# Nanobody design against a RelE/ParE family toxin

## The starting design and how it sits

The target is a bacterial RelE/ParE family toxin from a type II toxin-antitoxin system. The binder is a nanobody, numbered sequentially along its chain. All structures and effects on binding described here come from computation, not experiment.

Target sequence: MTIALSPQARQDLRQLYQQIAQDDPEAADRVLARTVEVIGMLASGGVEGREVHLADGRQVRTWPVPPYRIYYRKTAEVFQVVRVYHQARRSIER

Starting nanobody: DVQLVESGGGLVQAGGSLGLSCAASGTNFKNSPVGWYRQAPGKQREMVATSFYGLIAIYADSAKGRFTISRDNAKNTVYLQMNSLKPEDTAVYYCNYRPRVSPGSLKRYWGQGTQVTVSS

Folding the sequences together gives this model.
């Protein structure tokens, strides 16, 4: 199974890192490393996030990595990260 | 035992280029975060570039557009290509590796560092 980041998810991860790193570069490293680790766990199977609809209508699965959530979808060959979004901000779910 | 060996440092004129490498033994980088930090005299160690699982690379603002991190899984080696070097890039450059282990692990490995000196 191939793991892919959508362009928006890639930007989400970079912004997440930069926002934390302004005050605590070590924490930024740990949060991003943890987030990518969870992406790998979800891609390996064994567990699945709950199904949700994004505000734009796309159907995805979601999994928490507090204070963020991963939004993703899977096909037989590709695990795609759609968004990584802060839980406390305006919801992107319906 | 995990060991990280940096190489490729040296003296270079401003505007020049230098390629650093970091070879690991006793482990396999594969899916683990690995990156480059640097420390100039009297300054704190700072991140330059980190490759997270080969999925995404994060660069310090000072490195964006000039430095490129890459990895060769067959050689268990990570690289930092540094272009358009400036005297401000003078520092000891360290390879940093965080093995993929159980959640909650904070284990980090560092190399001994390689000196990069950029003359004006």
């Amino acid at each position: 199974m191939t793991i892919a980041l959508s362009p928006q998810a890639r930007q989400d991860l970079r912004q997440l890192y930069q926002q934390i790193a302004q005050d605590d570069p070590e924490a930024a490293d740990r949060v991003l490393a943890r987030t990518v680790e969870v992406i790998g766990m979800l891609a390996s199977g064994g567990v699945e996030g709950r199904e949700v609809h994004l505000a734009d209508g796309r159907q995805v699965r979601t999994w928490p990595v507090p204070p963020y959530r991963i939004y993703y979808r899977k096909t037989a060959e590709v695990f795609q990260v759609v968004r990584v979004y802060h839980q406390a901000r305006r919801s992107i779910e319906r | 035992d995990v060991q990280l060996v940096e190489s490729g440092g040296g003296l270079v004129q401003a505007g020049g280029s230098l390629g650093l490498s970091c070879a690991a033994s006793g482990t396999n980088f594969k899916n683990s975060p690995v990156g480059w930090y640097r420390q100039a005299p009297g300054k704190q160690r700072e991140m330059v570039a980190t490759s997270f699982y080969g999925l995404i690379a994060i660069y310090a603002d000072s490195a964006k557009g000039r430095f490129t991190i890459s990895r060769d899984n067959a050689k268990n080696t990570v690289y930092l290509q540094m272009n358009s070097l400036k005297p401000e890039d003078t520092a000891v450059y360290y390879c940093n590796y965080r093995p993929r282990v159980s959640p909650g692990s904070l284990k980090r490995y560092w190399g001994q560092g390689t000196q990069v000196t950029v003359s004006s």

The nanobody lies against a mostly helical face of the toxin. In CDR2, Phe52 packs against target Leu32 and Ala33, and Tyr53 against Val36. Leu55 reaches target Ile3 and Leu5 on a strand, along with helical Val36 and Ile39, while its backbone hydrogen-bonds to Arg10. Ile56 covers target Leu5, Arg10 and Leu13, and Ile58 covers Arg14, Tyr17 and Leu32.

CDR3 meets charged residues: Arg98 lies against target Asp29, Leu106 touches Arg30, and Arg108 forms salt bridges with Glu26 and Asp29. Pro33 in CDR1 rests on target Ala33. From the framework, Tyr37 hydrogen-bonds to target Asp29 and Met47 contacts Tyr17.

Each variant is compared with the parent sequence, meaning the best design up to that point.

## CDR3 and the target's acidic residues

Modeling suggests that with Arg108Tyr the binder gains affinity. The salt bridges to target Glu26 and Asp29 give way to tyrosine packing against Glu26, and binder Phe52 picks up target Tyr17. Exposed salt bridges often contribute little because water competes for both charges, so a broad ring may serve better here. The mutation is carried forward.

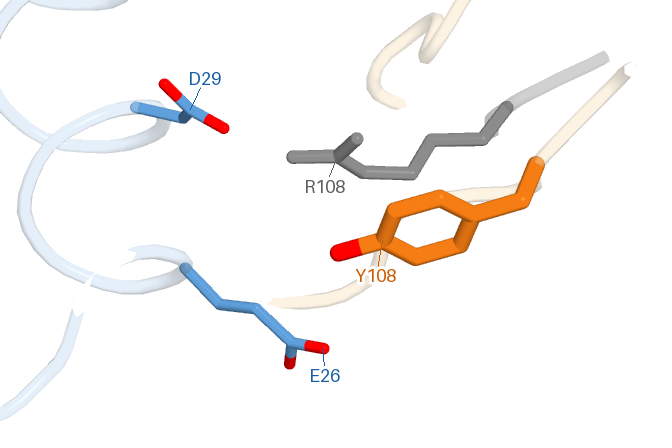
Arg108Tyr beside target Glu26 and Asp29, with the old side chain in gray, the new one in orange and target residues in blue. Here and below, any dashes link polar atoms that lie close in one sampled model; the text goes by what most predictions agree on, which may be fewer bonds.

Tyr108Thr is predicted to be strongly unfavorable. Threonine holds no steady contact where the ring lay against target Glu26, probably because it is too short. CDR2 also shifts: Phe52 gains target Val36 but loses Tyr17, Leu55 loses Ile39, and Ile58 loses Arg14.

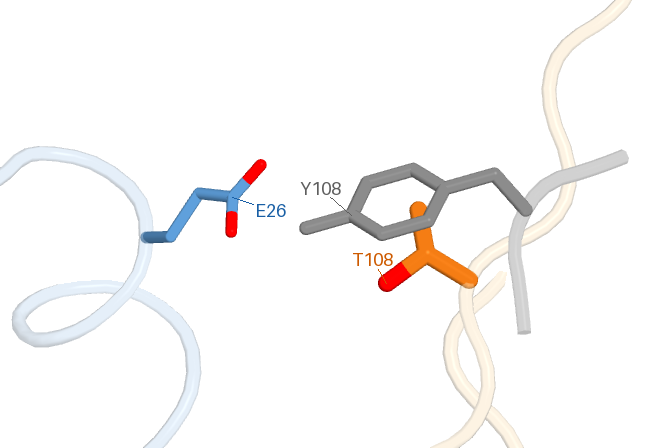
Tyr108Thr near target Glu26.

The Arg100Asn variant is a worse predicted binder than the parent sequence. In the parent, this CDR3 arginine forms a salt bridge with target Glu37. Asparagine still hydrogen-bonds to the glutamate, but a neutral amide appears to be an incomplete substitute for the charge pair.

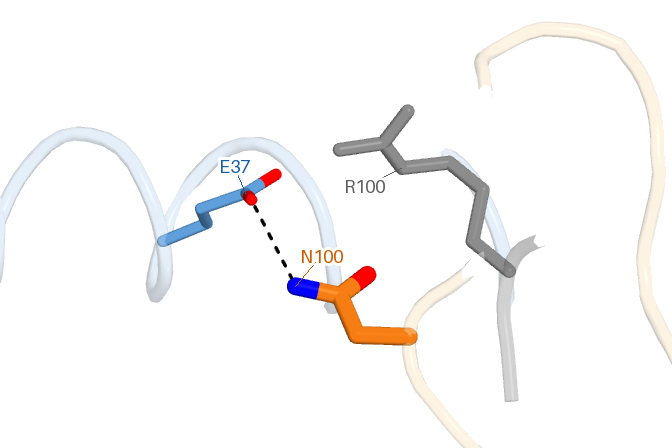
Arg100Asn near target Glu37.

Swapping in Arg100Ser is expected to weaken binding. The salt bridge to target Glu37 disappears, and the short serine makes no lasting contact in its place. Polarity alone does not seem sufficient here.

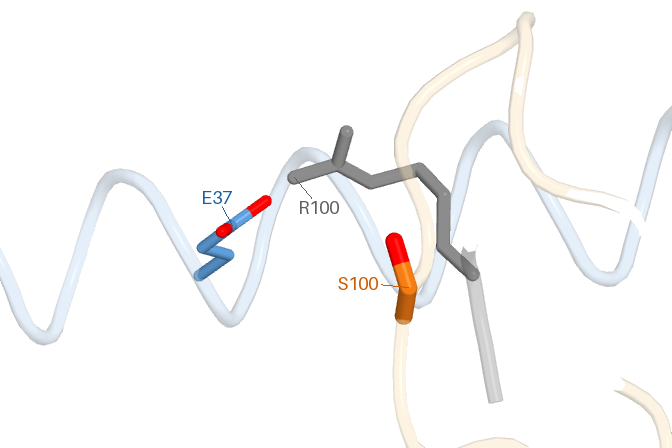
Arg100Ser near target Glu37.

With Tyr108Asn, the modeled affinity falls sharply. The parent's tyrosine packs against target Glu26, whereas this variant has no reliable pose from which to read contacts. Together with threonine, it suggests that position 108 needs a large side chain.

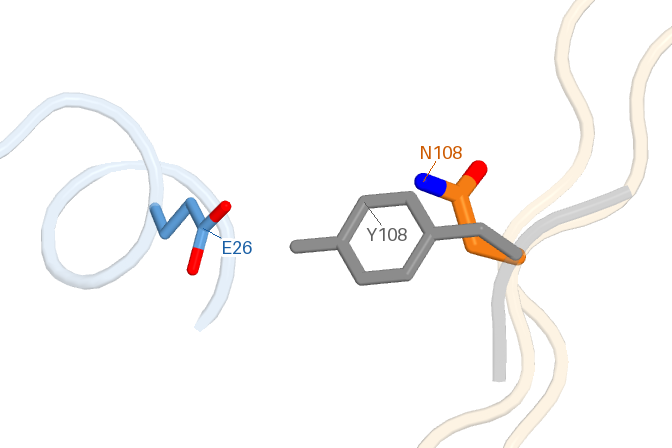
Tyr108Asn laid onto the parent's pose, with target Glu26.

Arg100Ile is computed to be very unfavorable, and the binder can no longer be placed with confidence. Isoleucine offers neither a charge nor a hydrogen bond to target Glu37, and a nonpolar group beside that carboxylate may explain why it fares worse than asparagine or serine.

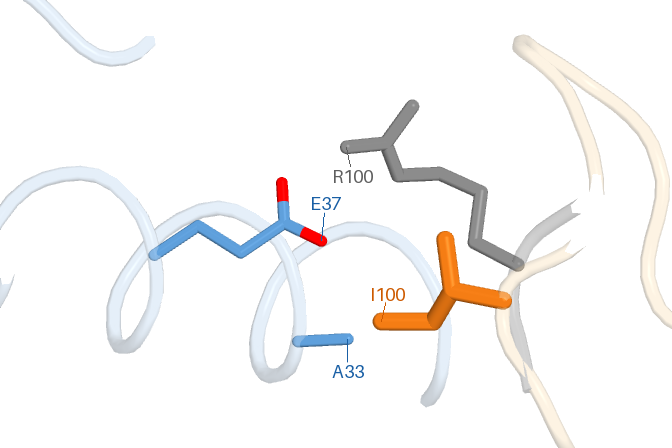
Arg100Ile with target Ala33 and Glu37.

## Phe52 in CDR2 and the middle of CDR3

Phe52Met makes a far worse predicted binder than the parent sequence. The parent's ring lies among target Tyr17, Asp29, Leu32 and Ala33, while the variant yields no dependable pose. Methionine is hydrophobic too, but its flexible chain probably cannot replace a flat, rigid surface.

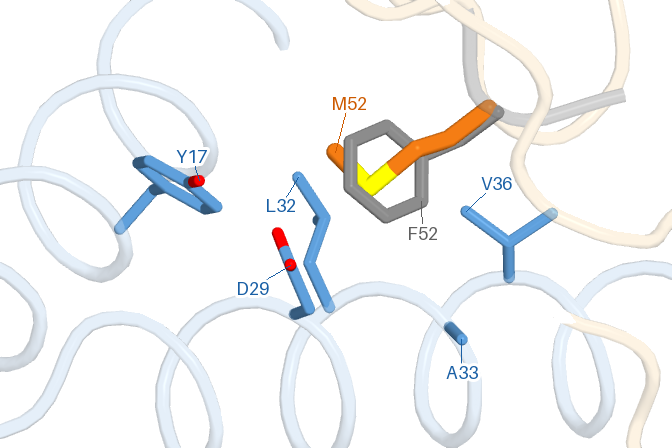
Phe52Met laid onto the parent's pose, with target Tyr17, Asp29, Leu32, Ala33 and Val36.

Introducing Val101Leu is expected to leave binding much weaker. This CDR3 valine has no steady contact with the target, yet with leucine the placement of the binder becomes uncertain. The contacts do not explain this, though an effect on loop shape is possible.

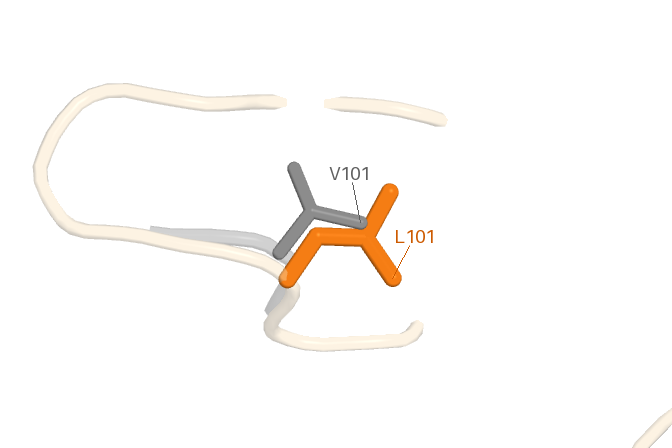
Val101Leu, with no target residue close enough to be drawn.

Modeling indicates that Phe52Ile costs the binder much of its affinity. No trustworthy pose remains once the ring against target Tyr17, Asp29, Leu32 and Ala33 is replaced. Both a branched and an unbranched nonpolar substitute fare poorly, which points to a need for aromatic shape.

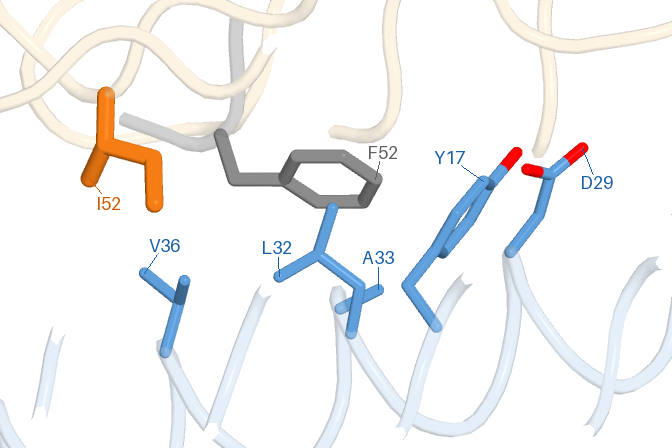
Phe52Ile with target Tyr17, Asp29, Leu32, Ala33 and Val36.

Gly104Gln is predicted to be favorable. The CDR3 glycine only grazes target Arg30, whereas the glutamine variant makes a backbone hydrogen bond to it. Binder Arg100 also gains a hydrogen bond to the backbone of Arg30. Replacing a flexible glycine may settle the loop against the helix. The mutation joins Arg108Tyr in the parent sequence.

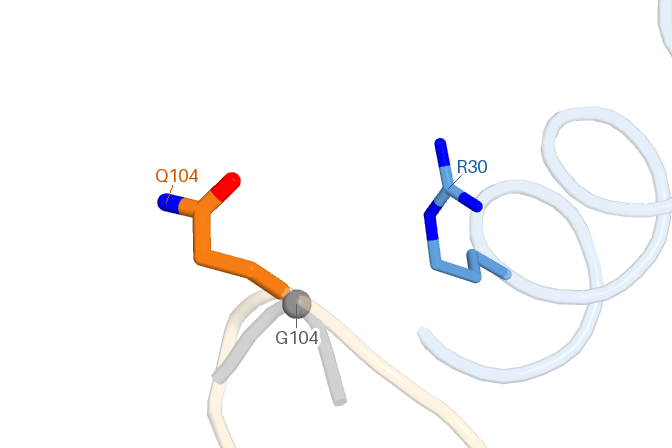
Gly104Gln beside target Arg30.

The Pro103Gly variant is modeled to bind about as well as the parent sequence. Neither residue holds a steady contact with the target. Binder Tyr53 gains packing against target Ala33 and Glu37 and a hydrogen bond to Glu37, while Pro33 loses Ala33 and Arg100 loses its bond to the Arg30 backbone. These shifts may offset one another, and the proline stays.

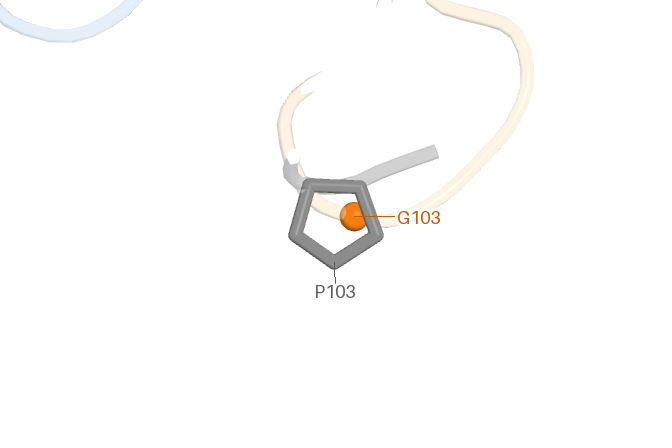
Pro103Gly, with no target residue near enough to be shown.

## The hydrophobic patch and CDR1

Swapping in Leu55Ile is expected to weaken binding greatly. Leucine touches target Ile3, Leu5, Val36 and Ile39, but isoleucine keeps only Ile3 and Val36. Although binder Tyr108 gains packing against target Glu26, Ile56 loses Arg10, and Arg100 loses both its packing against Glu37 and its bond to the Arg30 backbone. The two isomers differ in where they branch, so this patch appears to select for shape.

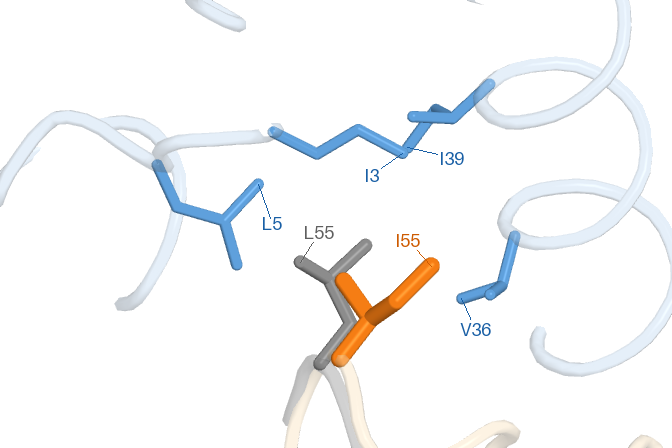
Leu55Ile among target Ile3, Leu5, Val36 and Ile39.

With Leu55Trp, the computed affinity drops steeply and the pose becomes unreliable. The bulky indole probably does not fit where leucine sits between the target's strand and helix. As with isoleucine, being hydrophobic is not enough.

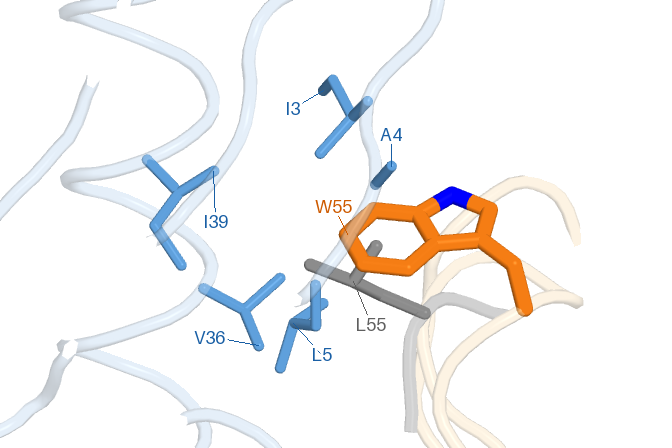
Leu55Trp with target Ile3, Ala4, Leu5, Val36 and Ile39.

Pro33Tyr is predicted to be highly unfavorable. The compact CDR1 proline rests on target Ala33 in the parent, and the variant has no well-defined placement. Tyrosine may crowd the helix, or the loop may depend on proline's rigidity.

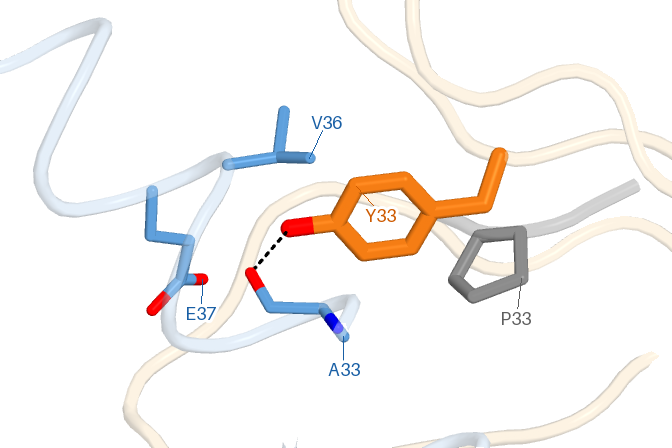
Pro33Tyr with target Ala33, Val36 and Glu37.

## The CDR3 arginines

Arg100Asn, now on the parent sequence containing Gln104, gives a far worse predicted binder. Here arginine packs against target Glu37, forms a salt bridge with it and hydrogen-bonds to the Arg30 backbone. Asparagine keeps none of these, and binder Leu106 loses target Asp29. The penalty is larger than before, plausibly because the arginine does more in this parent.

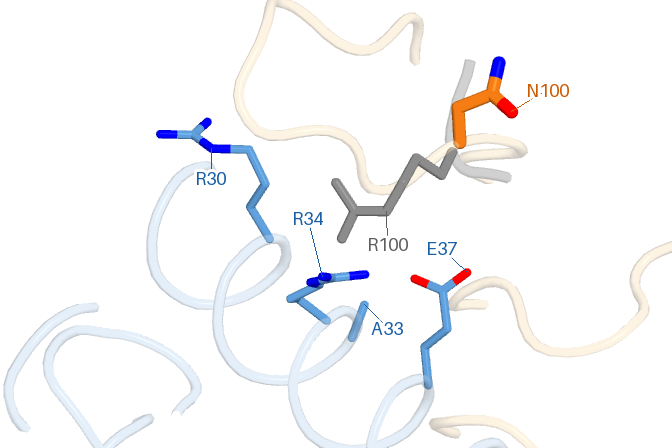
Arg100Asn with target Arg30, Ala33, Arg34 and Glu37.

Swapping in Arg98Lys is expected to strengthen binding. Arginine both packs against target Asp29 and forms a salt bridge with it, while lysine keeps only the packing. Binder Tyr53 gains target Ala33 and Glu37, including a hydrogen bond to Glu37, as Pro33 loses Ala33 and Arg100 loses the Arg30 backbone. The same shifts accompany Pro103Gly without benefit, so they do not fully explain the gain, and the slimmer lysine may simply fit better. The mutation is kept.

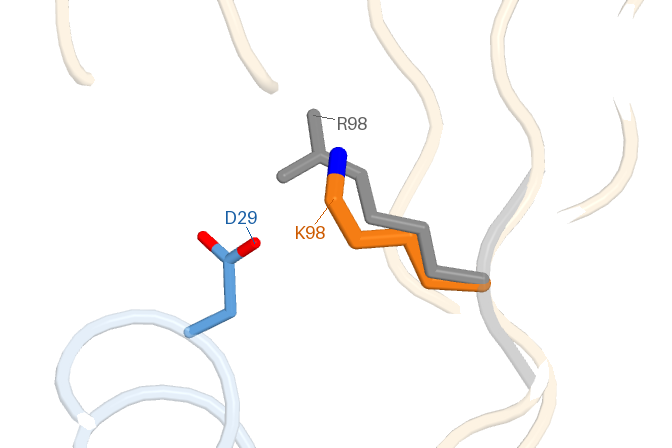
Arg98Lys beside target Asp29.

## The resulting design

The best design carries Arg98Lys/Gly104Gln/Arg108Tyr, all in CDR3. It is predicted to bind far better than the starting nanobody, and its interface is modeled with confidence. In this complex Tyr108 hydrogen-bonds to target Asp29, and Gln104 is not among the main contacts, consistent with an indirect role.

Final sequence: DVQLVESGGGLVQAGGSLGLSCAASGTNFKNSPVGWYRQAPGKQREMVATSFYGLIAIYADSAKGRFTISRDNAKNTVYLQMNSLKPEDTAVYYCNYKPRVSPQSLKYYWGQGTQVTVSS

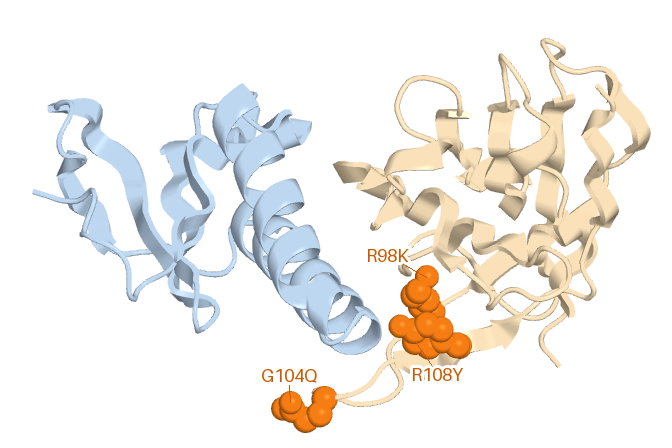
The whole final complex, with the target in pale blue, the binder in pale orange and the side chains that differ from the start as orange spheres.

## What this target wants from a binder

The predictions favor a closely fitted hydrophobic CDR2. They prefer phenylalanine at position 52, against target Tyr17, Asp29, Leu32 and Ala33, and leucine at 55, against Ile3, Leu5, Val36 and Ile39. Tyr53, Ile56 and Ile58 complete this surface, though no variant tests them.

In CDR3, they favor arginine at 100 for its reach and charge toward target Glu37. Near target Glu26 and Asp29, fit seems to matter more than salt bridges, with tyrosine preferred at 108 and lysine at 98. Leu106 covers target Asp29 and Arg30, glutamine is favored over glycine at 104, and position 103 tolerates glycine.

The predictions argue against short side chains at 108, neutral ones at 100, aliphatic replacements at 52, a differently branched or bulkier residue at 55, and tyrosine at 33. Even leucine at 101, a position with no steady target contact, carries a large predicted cost.